User: The target is a BLUF domain-containing protein.

Target sequence: MLVRLIYASRACAAITHETIDGILASSRQRNPQQGITGVLCYSDTIFVQVLEGGRDQVNRLYGRLLRDERHQDVILLAYESIDERQYSSWTMGKIRLDKINRSLLLKYSVSGELNPYDVSSCSTVALLNELASTAAFAQRD

Starting nanobody: DVQLQESGGGLVQAGGSLRLSCAASGSTDNILYMGWWRQAPGKEREFVARIIFGALEALADSVKGRFTISIDSAENTLALQMNRLKPEDTAVYYCFARGSGRYWGQGTQVTVSS

Predicted complex (target, then binder):
């Protein structure tokens, strides 16, 4: 049974290039073995992560993430059964939240900034879905 | 509609670095993604890197770890930072934008000497 889990969290320390590289290296080693795909989004202080995979593997990973000391205030934005993956080609992609095209941000937010603690989970999920759909289009284009 | 102007090409020794730039002008509000393709003598044009909505990057396997794509949203300028260059990277590099149509720059020559 495939699921998609989306959560947000606040980094305990400023997020640097080195921080992201370390997280991605760990994910790229672990995730293929567990059948997990997704994307890590981040700003200076906030993580948003999409995880796709088998229900048991995603649930166990989320439990480990809840105990991870590198972040806090973890909120669950979405947890759904899915029929197919959106991020099947990625072990773990990365997205800078502050680099997202402003007109796309304004489509889903009042201020042109995406802060998952201030906008609805539906808006955050819809923005992520549009990014994923456009990536699939670009691959075939 | 969209006009693309590349700059930054040139001659560099193997192991060196170059930074390509591409300025986009015209109807840029509806651009879905931008990227870089390259064409070596006697070969077909090939994908190098793309960036979707200014944020989601993809790179060809042959350049991963050596090239970085980025966009300066304030100036609508796409960049390709090319490090640890190899003679095999010698090509004409084309800026590309996908919006309502497909838009190409004129190309900039990159030559990597051994």
């Amino acid at each position: 049974m495939l699921v998609r889990l989306i959560y947000a969290s606040r980094a305990c320390a400023a997020i640097t290039h080195e921080t992201i590289d370390g997280i991605l290296a760990s994910s790229r080693q672990r995730n293929p073995q567990q059948g997990i795909t997704g994307v890590l989004c981040y700003s200076d202080t906030i993580f948003v992560q999409v995880l796709e995979g088998g229900r048991d593997q995603v649930n166990r990973l989320y439990g480990r993430l809840l105990r991870d000391e590198r972040h806090q205030d973890v909120i669950l934005l979405a947890y759904e059964s899915i029929d197919e993956r959106q991020y099947s080609s990625w072990t773990m992609g990365k997205i800078r939240l502050d680099k997202i095209n402003r007109s796309l941000l304004l489509k889903y937010s009042v201020s042109g900034e995406l802060n998952p603690y201030d906008v609805s989970s539906c808006s955050t999920v819809a923005l992520l879905n549009e990014l994923a759909s456009t990536a699939a289009f670009a691959q075939r284009d | 509609d969209v006009q693309l102007q590349e700059s930054g090409g040139g001659l560099v020794q193997a192991g060196g670095s170059l930074r390509l730039s591409c300025a986009a002008s015209g109807s840029t509000d509806n651009i879905l993604y931008m990227g870089w393709w390259r064409q070596a003598p006697g070969k077909e044009r090939e994908f190098v890197a793309r960036i979707i909505f200014g944020a989601l990057e993809a790179l060809a396997d042959s350049v991963k770890g050596r090239f970085t794509i980025s966009i300066d949203s304030a100036e609508n300028t796409l960049a390709l930072q090319m490090n640890r260059l190899k003679p095999e990277d010698t090509a004409v590099y084309y800026c590309f934008a996908r919006g309502s149509g497909r838009y190409w720059g004129q190309g900039t020559q990159v030559t990597v000497s051994s």

The complexes are modeled, so every structure and outcome is a prediction rather than a measurement. How does a candidate with the binder swaps M34I and R102K fare?

Reply: The pair is predicted to be tolerated, with no gain, so the starting design remains the parent. Lysine keeps arginine's positive charge and its salt bridge to target D141, while position 34 makes no steady contact either way. Binder L32 loses touch with target F137.

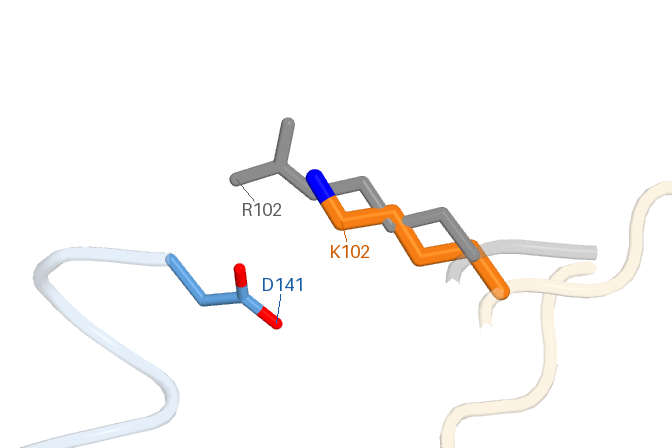
R102K beside target D141, with the old side chain gray, the new one orange and target residues blue. In every panel, a dashed line is a polar contact in that particular model; some don't hold up in repeat predictions, and the text doesn't count them.

User: What about M34I with F53S?

Reply: This candidate comes out ahead in the prediction and becomes the parent. Serine gives up the ring's packing against target N101, L104, L131 and T134 but keeps the backbone hydrogen bond to N101. Binder G54 gains its own backbone bond to that residue, while binder R98 stops packing against target D141. Since I34 makes no steady contact, the smaller residue at 53 may be helping the loop settle.

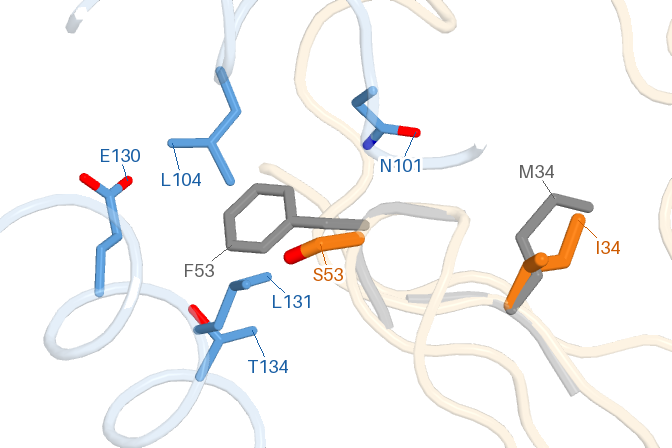
F53S and M34I, with target N101, L104, L131 and T134.

User: And Y33M, A55D and R102Y?

Reply: The candidate is far less likely to bind, by the model, and has no reliable placement. In the parent, Y33 hydrogen-bonds to target D141, R102 pairs with the same acid, and A55 rests against target K99 and I100. Removing partners of that acid while adding charge at a packing site could explain the drop.

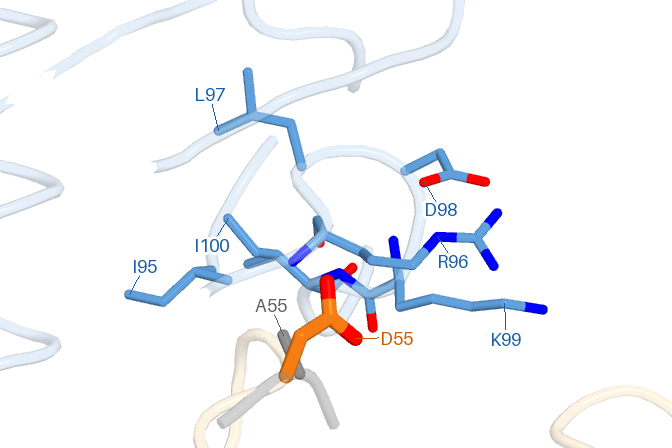
A55D laid onto the parent's pose, near target R96, D98, K99 and I100.

User: How do L56I, S100D and R102K do?

Reply: The candidate is superior by the score, and all three swaps carry forward. Isoleucine keeps leucine's contacts with target W90 and I95 and also reaches L131, so its branching may suit this hydrophobic patch better. Binder position 100 still has no steady contact, and K102 preserves the salt bridge to target D141. No swap can be credited alone.

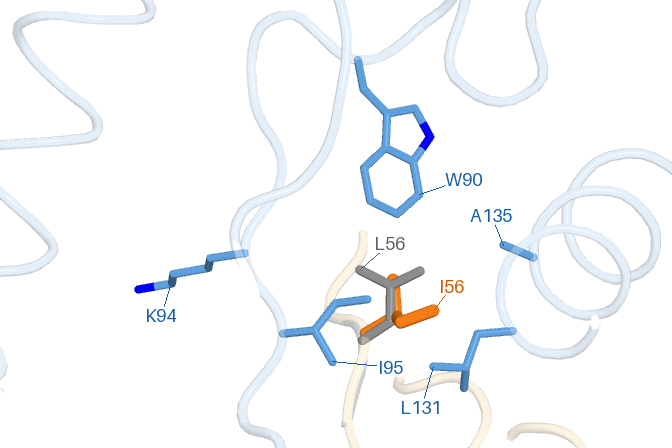
L56I among target W90, I95 and L131.

User: What happens with Y33D, I52F and R98D?

Reply: They are predicted to be severely damaging, leaving no trustworthy complex, and the parent stays. Acids replace two partners of target D141 and probably repel it. Phenylalanine may also be too bulky where binder I52 fits against target T134, A135 and A138.

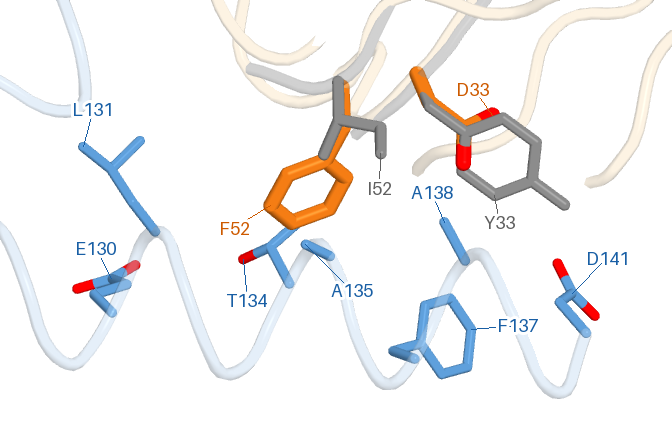
I52F and Y33D laid onto the parent's pose, near target T134, A135, A138 and D141.

User: What about S53Q and K102N?

Reply: This candidate comes out behind in the prediction. Glutamine adds a hydrogen bond to target N101 and packing against L104 and L131, but neutral asparagine loses the salt bridge to target D141. Binder R50 and A55 gain bonds to the target backbone, while binder L32 loses target F137 and binder G54 loses target N101. The losses apparently outweigh the gains.

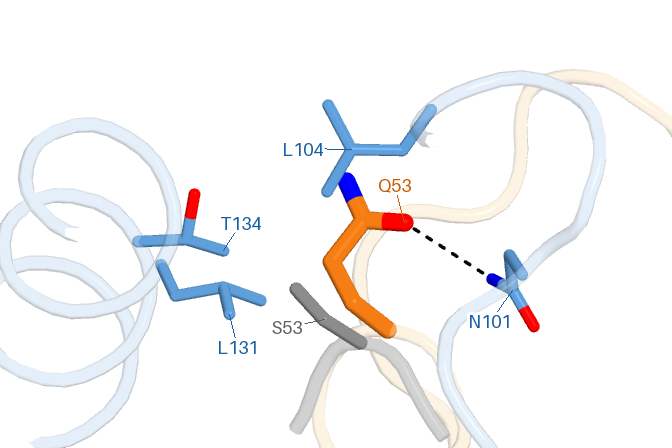
S53Q beside target N101, L104, L131 and T134.

User: And S53F with K102R?

Reply: It is far inferior to the parent by the score. The ring lies against target L104, E130, L131 and T134, and arginine keeps the salt bridge. Binder R50 gains a bond to the backbone of target A138, while binder L32 leaves target F137. These contacts do not explain so large a drop, though the earlier tolerated exchange at 102 points suspicion at phenylalanine.

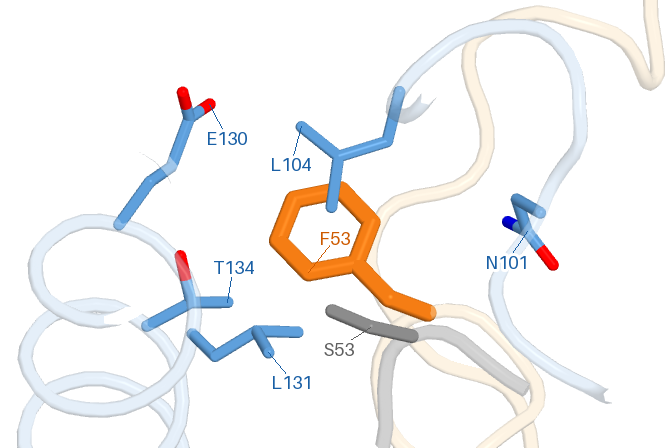
S53F beside target L104, E130, L131 and T134.

User: How about D29G and S53N?

Reply: The candidate is less likely to bind than the parent, by the model. Binder position 29 only grazes target S103 either way. Asparagine keeps the backbone bond and adds packing against target L104, L131 and T134. Filling this space again seems unhelpful, although glycine could also loosen CDR1.

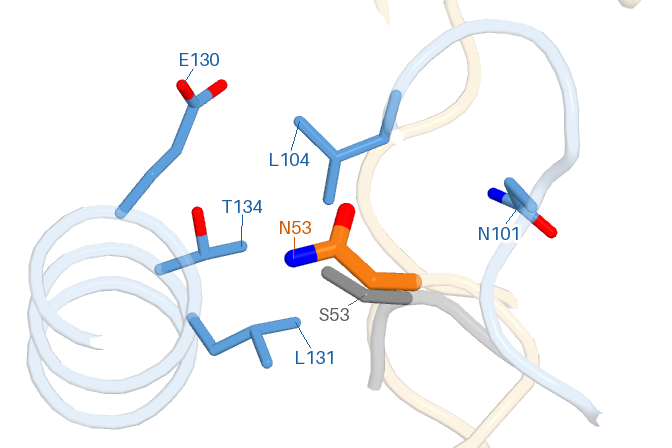
S53N near target N101, L104, L131 and T134.

User: What do L32K and Y33L do?

Reply: They come out far behind in the prediction, with no dependable pose. Lysine puts a charge where binder L32 meets the ring of target F137. Leucine at 33 removes the aromatic side chain that lies against target A138 and bonds to D141. Either change could be responsible.

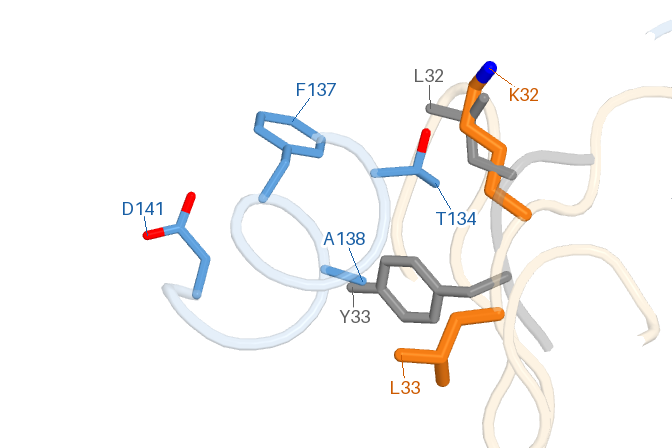
Y33L and L32K, with target F137, A138 and D141.

User: And Y33F with K102R?

Reply: This candidate is about level by the score, so the parent stays. Phenylalanine loses the hydrogen bond to target D141 but packs against F137, A138 and D141, and arginine maintains the salt bridge. The ring at binder position 33 therefore seems to matter more than its hydroxyl.

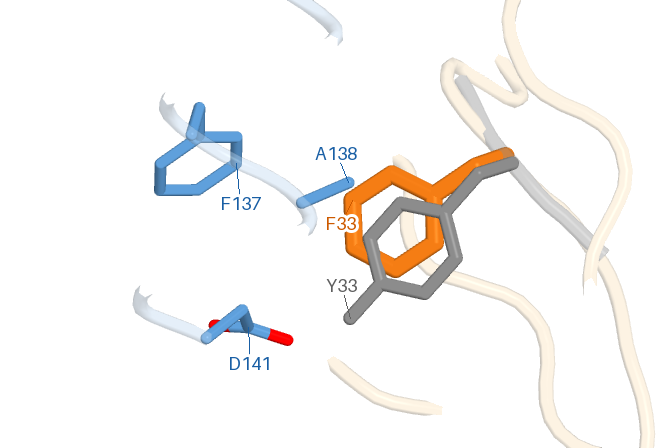
Y33F beside target F137, A138 and D141.

User: What about G54Y and R98D?

Reply: The pair is predicted to be highly damaging, and the binder cannot be placed reliably. In the parent, G54 bonds through its backbone to target N101, in a loop shape that tyrosine may strain. R98D turns a salt-bridge partner of target D141 into a like charge and removes the long side chain touching target F137.

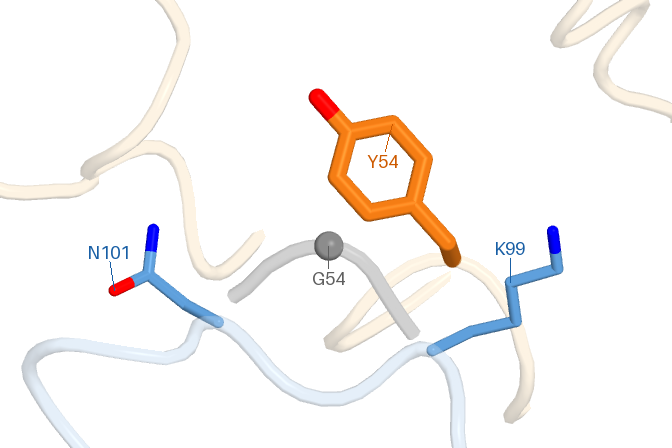
G54Y near target K99 and N101.

User: How do L32F and R98S fare?

Reply: The candidate is much less likely to bind, by the model, and its pose is uncertain. Both original residues touch target F137. Serine cannot replace arginine's reach or its salt bridge to target D141, and the larger ring at 32 may crowd the site.

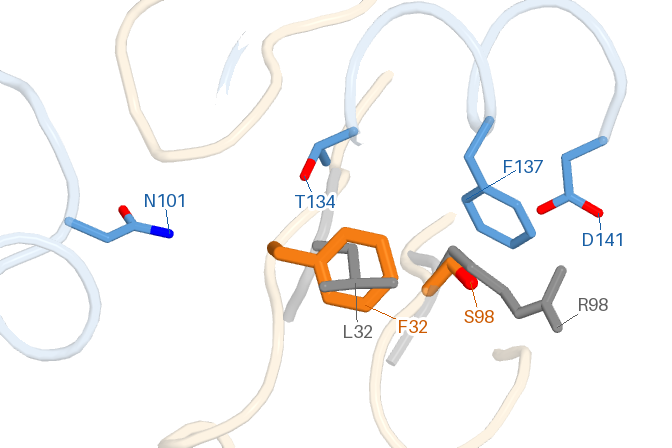
L32F and R98S laid onto the parent's pose, near target T134, F137 and D141.

User: And Y33L with I56L?

Reply: It is greatly inferior by the score, without a convincing complex. Leucine at 56 may give up the contact with target L131, but it supports a defined pose in the starting design. Losing the ring against target A138 and D141 is thus the likelier cause.

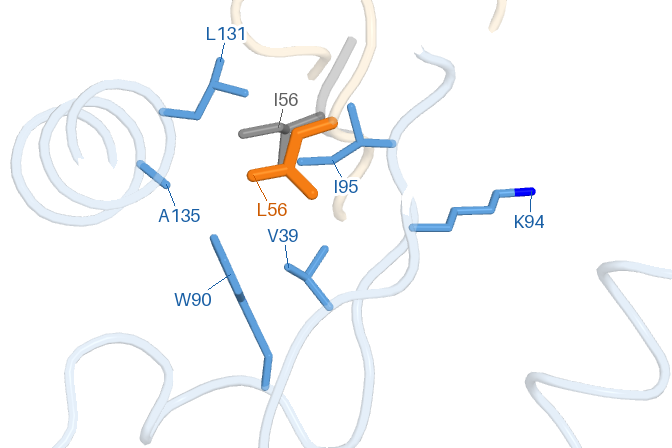
I56L among target W90, I95 and L131.

User: What happens with R50N, S53G and R98S?

Reply: They come out far behind in the prediction, and no pose is dependable. Shortening binder R50 threatens its packing against target A138, glycine may loosen the backbone that bonds to target N101, and serine cannot form the salt bridge to target D141. Their separate effects are unknown.

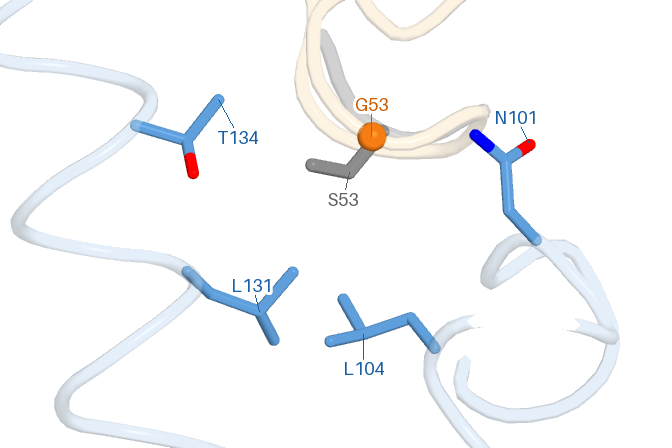
S53G laid onto the parent's pose, near target N101, L104, L131 and T134.

User: What about Y33E and R50K?

Reply: These swaps are predicted to be very damaging, with no reliable placement. Glutamate removes the ring and brings negative charge toward target D141, a plausible cause. Lysine retains arginine's charge but may fit differently against target A138.

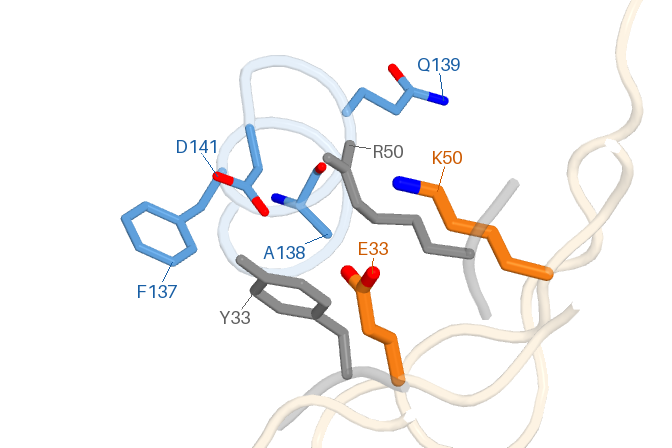
Y33E and R50K, with target F137, A138, Q139 and D141.

User: And I31F with A58D?

Reply: This candidate is more likely to bind, by the model, and becomes the parent. Where binder I31 only brushes target N101, F31 makes a backbone hydrogen bond to it. Binder D58 bonds to target Q139, whereas alanine has no steady contact. Binder D29 also gains hydrogen bonds to target N101 and R102, and packs against the latter. The new ring may help indirectly by shaping CDR1, but neither swap is tested alone.

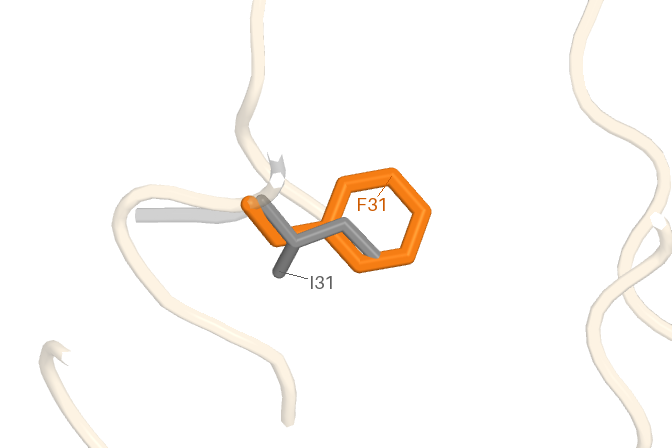
I31F, with no target residue close enough to be drawn.

User: How do Y33M and R98K do?

Reply: The candidate is far inferior by the score and lacks a trustworthy pose, so the parent stays. Methionine offers no flat ring to target A138 and D141. Lysine stays positive but may not reproduce arginine's broad contact with target F137 and D141.

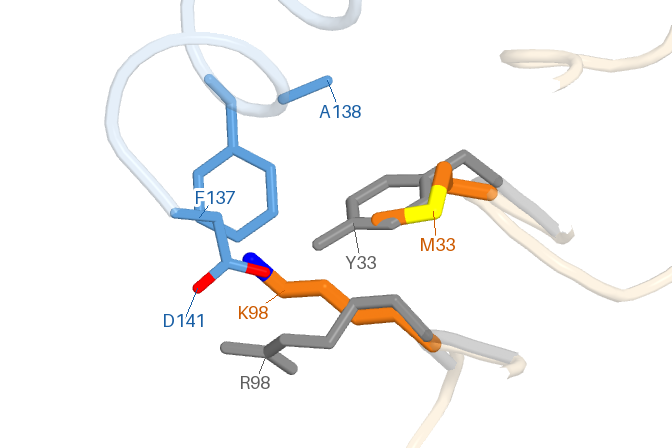
R98K and Y33M laid onto the parent's pose, near target F137, A138 and D141.

User: Which design is best overall, and what does this target want?

Reply: The best carries I31F, M34I, F53S, L56I, A58D, S100D and R102K. It comes out far ahead of the start in the prediction, with a confidently modeled interface.

Final sequence: DVQLQESGGGLVQAGGSLRLSCAASGSTDNFLYIGWWRQAPGKEREFVARIISGAIEDLADSVKGRFTISIDSAENTLALQMNRLKPEDTAVYYCFARGDGKYWGQGTQVTVSS

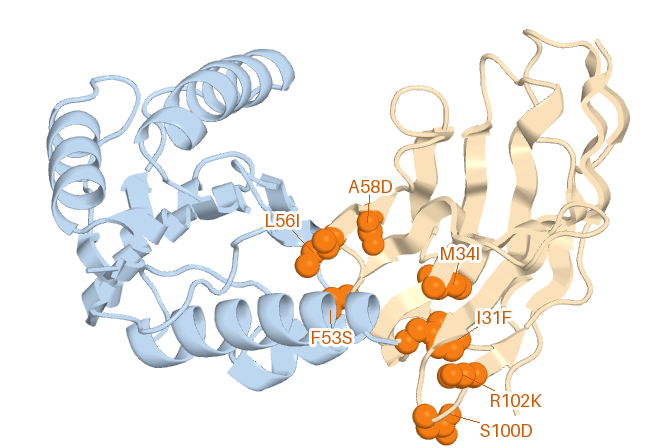
The final complex, with the target pale blue, the binder pale orange and side chains that differ from the start as orange spheres.

The predictions favor an aromatic ring at binder position 33 and arginine at 98, facing the target's F137, A138 and D141. Every candidate lacking either falls far behind, though always alongside other swaps. The binder's L32, I52, A55 and I56 supply nonpolar packing, with I56 against target W90, I95 and L131.

Around target N101, the favored design relies on backbone hydrogen bonds from binder D29, F31, S53 and G54, with small side chains at the last two. Binder R50 and D58 add bonds to target A138 and Q139, respectively. Lysine and arginine both appear acceptable at binder position 102, although its salt bridge is not among the final contacts.

The predictions argue against acids facing target D141, nonaromatic residues at 33 and side chains larger than serine at 53, even when those larger residues touch more of the target.